User: The target is a nonstructural protein from unclassified Microviridae, or possibly one domain of it.

Target sequence: MILQIFSVRDVQAEAFMQPFFAPAIGAALRSLTDAVNDEKHEFSKHSSDYTLYHLGSFDDNTGMVIPEDTPKRIISCLELVMKTTN

Starting minibinder: MSRVIREVMEYLESLLEQGYPEEFVEAILEEFMRRLREAGDIEDYSDEEIDDIFLETFLDVLRRFLS

Modelled complex:
Amino acid sequence: MILQIFSVRDVQAEAFMQPFFAPAIGAALRSLTDAVNDEKHEFSKHSSDYTLYHLGSFDDNTGMVIPEDTPKRIISCLELVMKTTN
Amino acid sequence: MSRVIREVMEYLESLLEQGYPEEFVEAILEEFMRRLREAGDIEDYSDEEIDDIFLETFLDVLRRFLS
Repeated sequence: MILQIFSVRDVQAEAFMQPFFAPAIGAALRSLTDAVNDEKHEFSKHSSDYTLYHLGSFDDNTGMVIPEDTPKRIISCLELVMKTTN
Repeated sequence: MSRVIREVMEYLESLLEQGYPEEFVEAILEEFMRRLREAGDIEDYSDEEIDDIFLETFLDVLRRFLS
């Protein structure tokens, strides 16, 4: 199975957070959206500081990591704050 | 149905449950299905290719609703 590798970049820390795997972008976006809509979560409290990136893929059959040439920006947490406060 | 498509449908459902505008979610679904049909036989596509189609669709629609 090919797993996708993601990380959230924290602008204030000037760093990427610990990467995580998801089977598809929809799963990563769902997790991100849940965090943005959890009022206790950092991504909700400081949504403009956190941006989701795709880093590459991992093939669990071969053990190969296939990185993007450069981390690919997907979406800011702020862009997901569109429902009632947009 | 591909695992990726199942994840997309679950995400879109969760957006509705979390209070995102119905017209936003409907626009994503309609455009995604349209792009999948234009791509031809979906069974010939890898999960990564379908995932890319969804991401581009999601971002395109999102930009329309934010602008």

Advisor: Every structure and effect described here is a prediction, and none comes from a binding measurement.

User: What does D52N do to the binder?

Advisor: D52N is computed to be neutral, so the starting design remains the parent, the best design so far. D52, on helix 3, has no consistent contact with the target, and asparagine only grazes target I25. Binder R3 stops resting against target P23, at no evident cost.

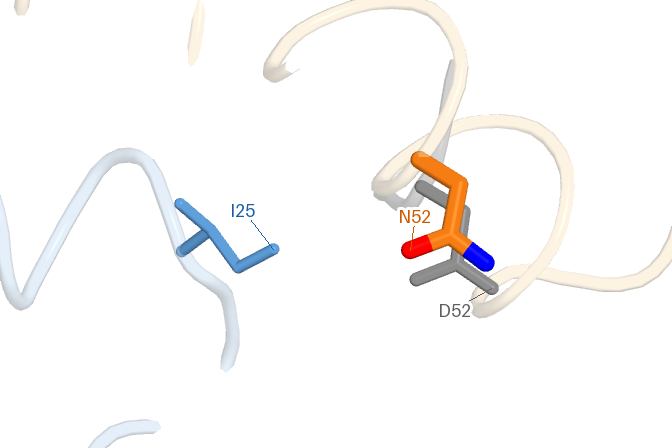
D52N beside target I25, with the old side chain in gray, the new one in orange and target residues in blue. The close-ups each come from a single predicted structure, whose polar contacts are dashed; only those that persist from model to model count as bonds in the text.

User: How about Y11N/F58I/L62I?

Advisor: This mutant is computed to be strongly unfavorable, and no reliable complex emerges. In the parent, Y11 on helix 1 lies against target L29, R30 and T33 and hydrogen-bonds to T33. On helix 3, F58 covers target L29 and L80, and L62 meets target E79. Shrinking both aromatics probably empties the hydrophobic center of the interface, though no substitution is tested separately.

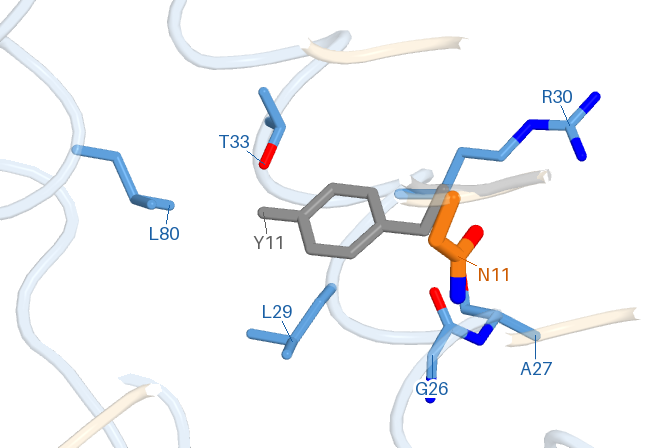
Y11N overlaid on the parent's pose, with target G26, A27, L29, R30, T33 and L80.

User: And Q18Y?

Advisor: Q18Y is computed to be unfavorable. Q18, on helix 1, hydrogen-bonds to target D34 and N37. Tyrosine lies against both and against target T33, but keeps only the bond to D34. Elsewhere, binder E7 loses target A24 and binder L59 loses target I75. These losses may outweigh the ring's added packing.

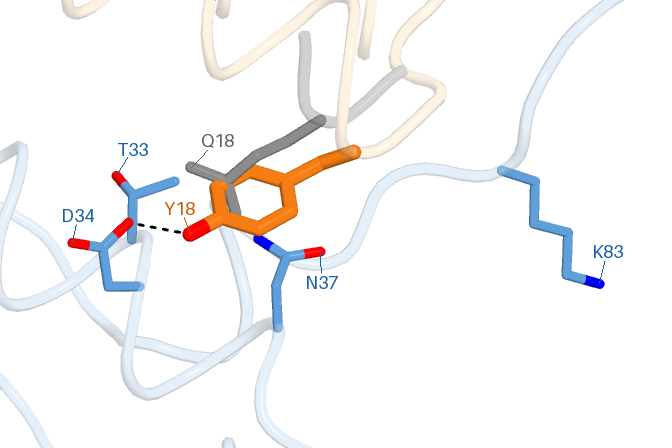
Q18Y with target T33, D34, N37 and K83.

User: What happens with Y11F/Q18Y/L66N?

Advisor: The combination is computed to be favorable and becomes the parent. Lacking the hydroxyl, F11 gives up target T33 and sits against target G26, L29 and R30. Y18 makes the same contacts as it does alone. Near the end of helix 3, N66 replaces leucine's packing against target E79 with a hydrogen bond to that residue's backbone. Since Q18Y alone is unfavorable, the gain presumably depends on Y11F, L66N or the way the substitutions work together.

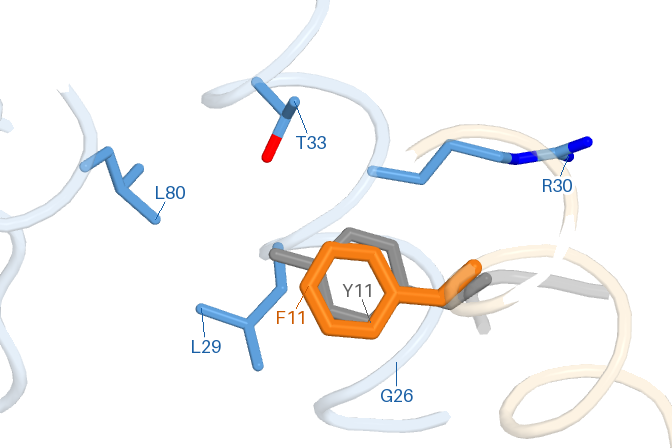
Y11F among target G26, L29, R30, T33 and L80.

User: What about F11W/L59F/F65Y?

Advisor: It is computed to be highly unfavorable, with no dependable binding pose. The parent's F11 fits against target G26, L29 and R30, while L59 and F65 on helix 3 touch target I75 and M82, respectively. Every replacement is larger, so crowding is plausible, but it cannot be assigned to one position.

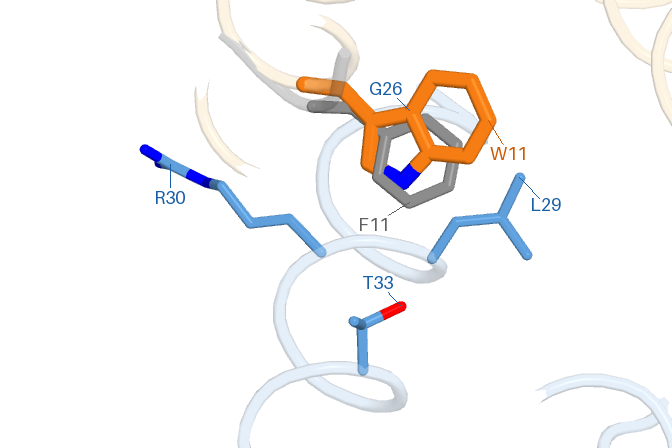
F11W superimposed on the parent's pose, with target G26, L29, R30 and T33.

User: How does Y18Q/F24V/F58M fare?

Advisor: This set is computed to be strongly unfavorable, and the binder's placement becomes uncertain. It removes the Y18 ring from target T33, D34 and N37, the F24 ring on helix 2 from target M82, and the F58 ring from target L29, I75 and L80. The starting design accommodates Q18, which casts suspicion on the lost phenylalanines and their hydrophobic packing.

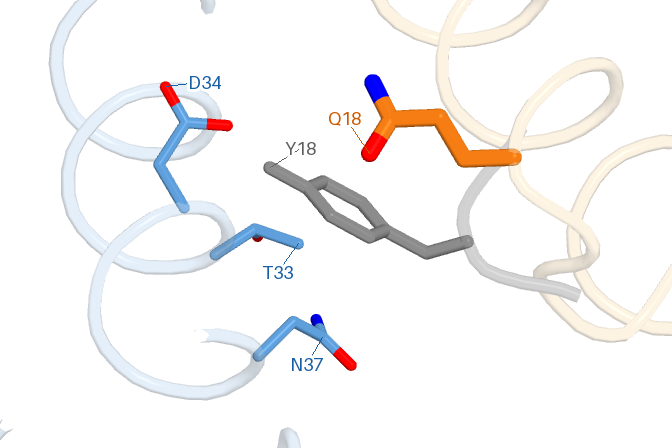
Y18Q placed on the parent's pose, near target T33, D34 and N37.

User: What does D51P do?

Advisor: On its own, D51P is computed to be very unfavorable. D51, on helix 3, touches target A24 and I25 and hydrogen-bonds to the backbone of I25. Proline retains only A24. Binder F11 gains target T33, but binder R3, E7 and S14 lose their packing against target P23, A24 and R30, respectively. Proline's side chain cannot hydrogen-bond, so an anchor is probably lost, and its ring may also distort the helix.

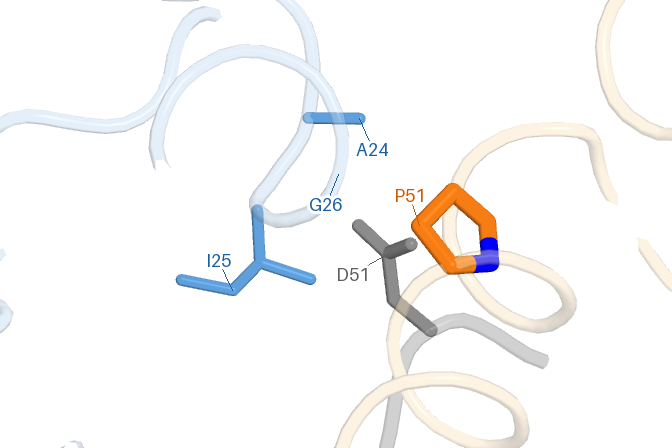
D51P next to target A24, I25 and G26.

User: And F11K?

Advisor: F11K is computed to be strongly unfavorable, leaving no trustworthy pose. The phenyl ring offers a broad nonpolar face to target G26, L29 and R30. Lysine would remove that face and bring a positive charge near target R30, and either effect could explain the result.

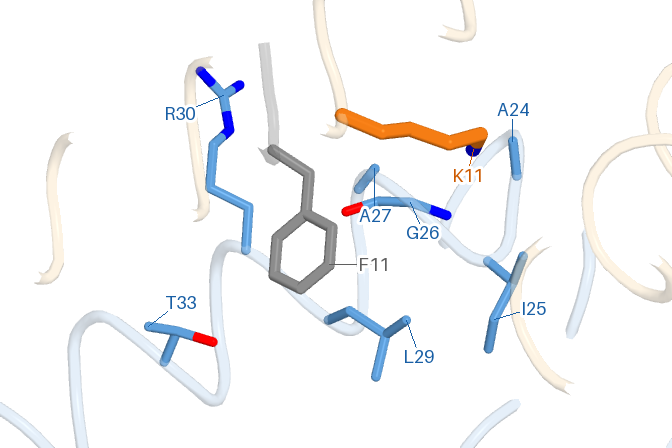
F11K overlaid on the parent's pose, with target residues including G26, L29, R30 and T33.

User: What comes of M9L/Y18M/N66L?

Advisor: Together they are computed to be highly unfavorable. Position 9, on helix 1, has no persistent target contact with either side chain. M18 still lies against target T33, D34 and N37 but lacks tyrosine's hydrogen bond to D34, and L66 touches target E79 without bonding to its backbone. Binder R3 also loses its packing against target P23. The missing hydrogen bonds are a likely cause, though their separate weights are unknown.

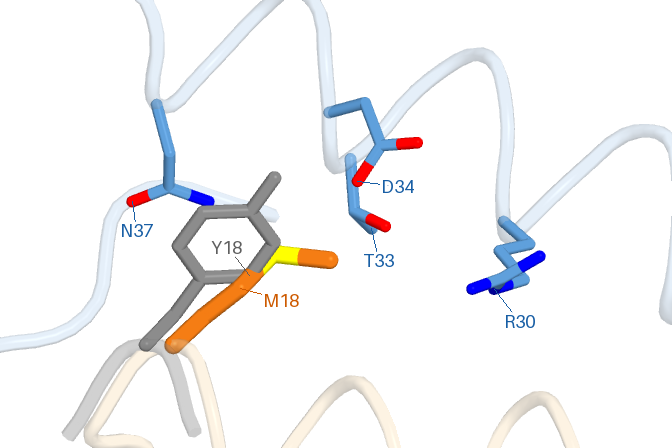
Y18M with target R30, T33, D34 and N37.

User: How about E7L?

Advisor: E7L is computed to make no appreciable difference and is not kept. On helix 1, glutamate touches target A24, whereas leucine touches target P23 and A27. This looks like an even trade of modest contacts.

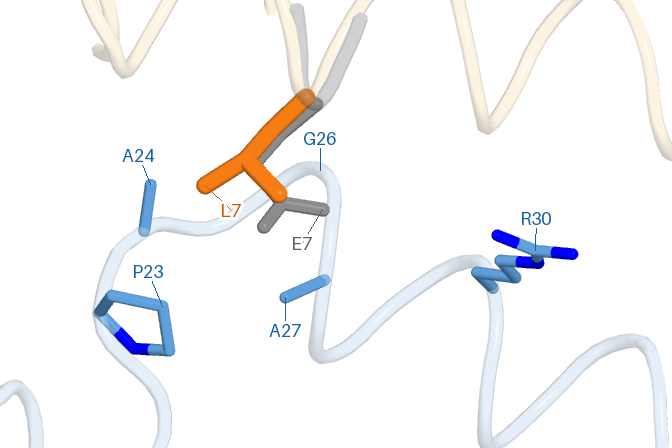
E7L near target P23, A24, G26, A27 and R30.

User: What is the effect of L55G?

Advisor: L55G is computed to be favorable, and it joins Y11F/Q18Y/L66N in the parent. L55, on helix 3, rests against target I74, while glycine only skims target I25, G26 and L29, and the binder shifts. Binder F11, Y20 and P21 gain packing against target T33, N37 and M82, respectively. Binder R3 and E7 lose theirs against target P23 and A24, and binder E10 loses its salt bridge to target R30. Glycine usually costs helix stability, but removing the side chain may let the binder settle into a better fit.

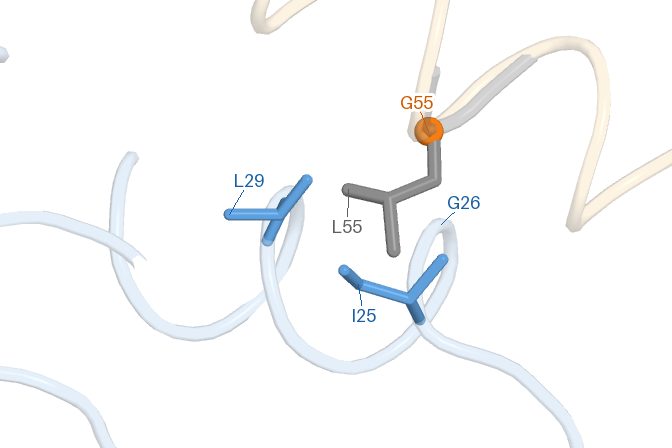
L55G with target I25, G26 and L29, the old binder superimposed on the new pose.

User: And Y20S/D52Y/G55I?

Advisor: That mutant is computed to be strongly unfavorable and yields no credible complex. Y20, in the loop after helix 1, touches target N37 and M82 and hydrogen-bonds to N37 and the backbone of target L80. Serine is probably too short to span these. D52 and G55 both brush the target around I25, where added bulk might also obstruct the shifted pose.

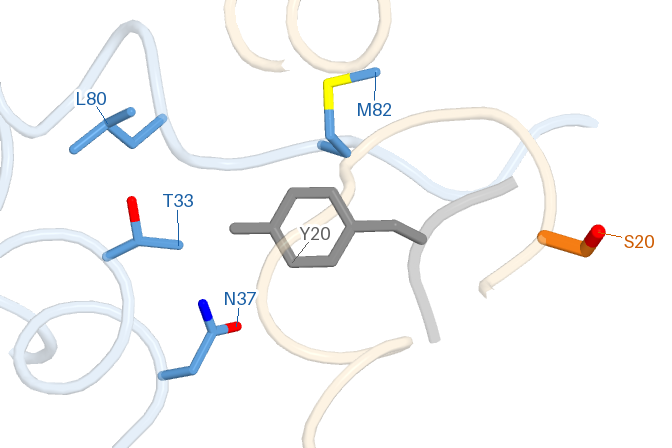
Y20S placed on the parent's pose, with target T33, N37, L80 and M82.

User: What if F11Y restores the original tyrosine?

Advisor: The reversal is computed to be neutral, so F11 stays. Phenylalanine now lies against target R30 and T33. Tyrosine lies against target R30 and D34, hydrogen-bonding to D34 and the backbone of R30. Binder Y20 gains target T33, while binder L62 loses target L80. The new bonds may merely offset that loss and the cost of taking a hydroxyl out of water.

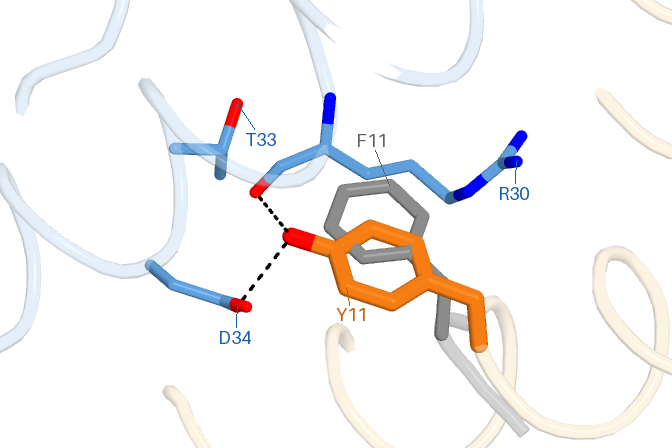
F11Y beside target R30, T33 and D34.

User: How does Y20S/D51H/E56Y turn out?

Advisor: It is computed to be very unfavorable, with no well-defined pose. Besides removing the Y20 ring, it replaces D51, which now touches target A24 and G26, bonds to the backbone of target A27 and forms a salt bridge with target R30. Histidine lacks the negative charge for that pairing. E56, on helix 3, hardly reaches target I25, so the other substitutions seem likelier causes.

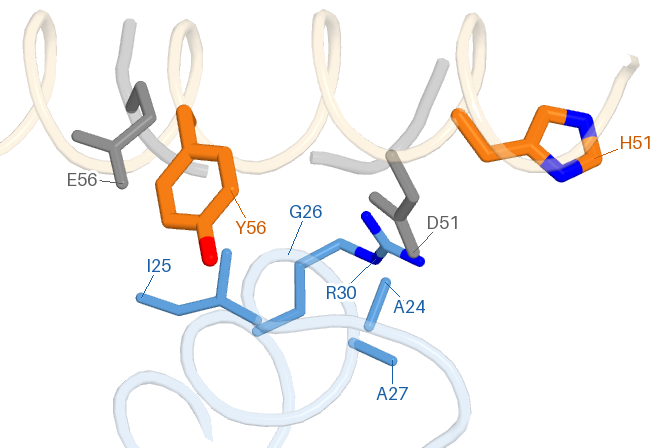
D51H and E56Y overlaid on the parent's pose, with target A24, I25, G26, A27 and R30.

User: What about V8E/Y20L/F54Q?

Advisor: These substitutions are computed to be strongly unfavorable. On helix 1, E8 forms a salt bridge with target R30, which valine only grazes, and on helix 3, Q54 hydrogen-bonds to that arginine in place of phenylalanine's packing. L20, however, touches only target K83, abandoning N37, L80 and M82. Binder P21 and F24 also lose target M82, and binder L62 loses target L80. The new polar contacts apparently cannot make up for these losses.

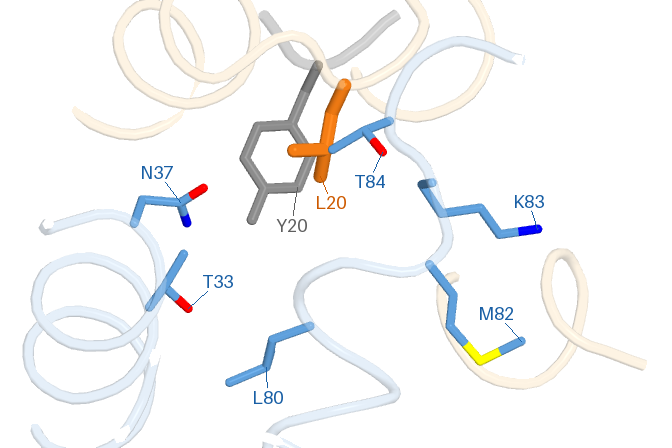
Y20L among target T33, N37, L80, M82, K83 and T84.

User: And Y20W/D52N/L59I?

Advisor: This mutant is computed to be unfavorable. W20 covers target T33, N37, L80 and M82 and still bonds to N37, but not to the backbone of L80. N52, like aspartate, only brushes target A24 and I25. I59 keeps target L29 but loses leucine's contacts with target I74 and I75. Binder R63 pairs with target E79 yet nears the like-charged target R73, while binder L62 and N66 lose target L80 and E79, respectively. The lost backbone bonds and thinner helix 3 packing may both contribute.

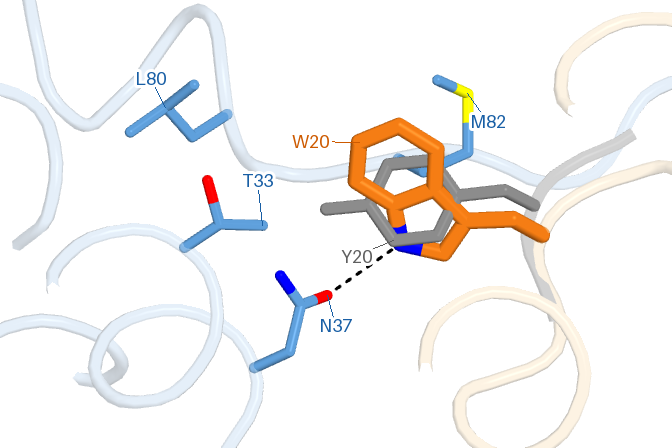
Y20W with target T33, N37, L80 and M82.

User: What does D51G/F54L/F58H do?

Advisor: It is computed to be highly unfavorable. G51 loses aspartate's bonds to target A27 and R30, L54 scarcely reaches target R30 where phenylalanine lies against it, and H58 keeps target L29 but not L80. The salt bridge from binder E7 to target R30 also disappears. Binder Y18, Y20 and L62 gain some packing, but it seems insufficient to offset uncovering that arginine and placing a polar ring on a hydrophobic patch.

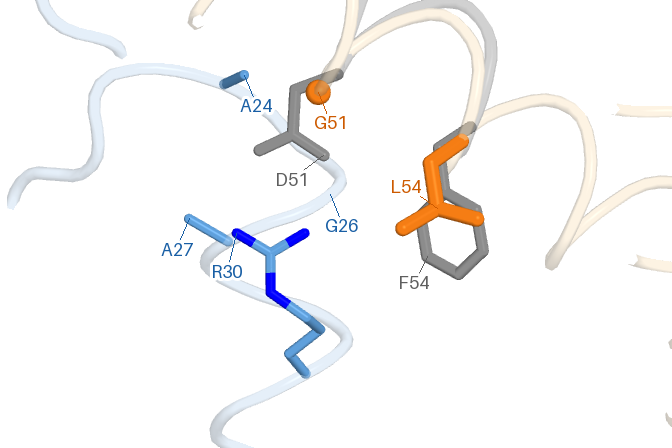
D51G and F54L near target A24, G26, A27 and R30.

User: Which design is best overall?

Advisor: The design carrying Y11F/Q18Y/L55G/L66N is computed to be far more favorable than the start, and its interface is predicted with confidence.

Its sequence is: MSRVIREVMEFLESLLEYGYPEEFVEAILEEFMRRLREAGDIEDYSDEEIDDIFGETFLDVLRRFNS

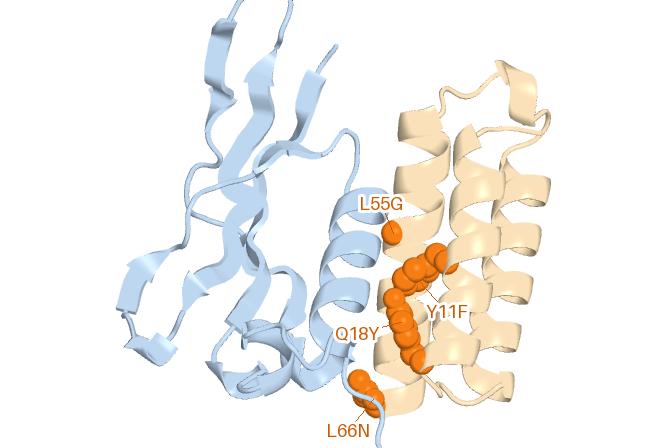
The final complex, with the target in pale blue, the binder in pale orange and side chains that differ from the start as orange spheres.

User: What does this target want from a binder?

Advisor: The predictions favor nonpolar cover over target L29, I74, I75 and L80, supplied by binder F58, L59 and L62. Around target R30 they favor aromatic rings, F54 and either phenylalanine or tyrosine at binder position 11, along with the acidic D51, which also bonds to the target backbone. Binder E7 pairs with that arginine too, though it is replaceable in the earlier pose.

They also favor tyrosine at binder position 20, linking target N37 to the backbone of L80 while binder P21 and F24 cover target M82. Binder Y18 and N66 hydrogen-bond to target D34 and E79, but their benefit appears only in combination with Y11F. Glycine is preferred to leucine at binder position 55, probably because it leaves room for the shifted pose.

The clearest things to avoid are lysine at binder position 11 and proline at 51. The combined mutants also argue, less directly, against replacing Y20, stripping the rings from F24, F54 or F58, or enlarging several interface side chains at once.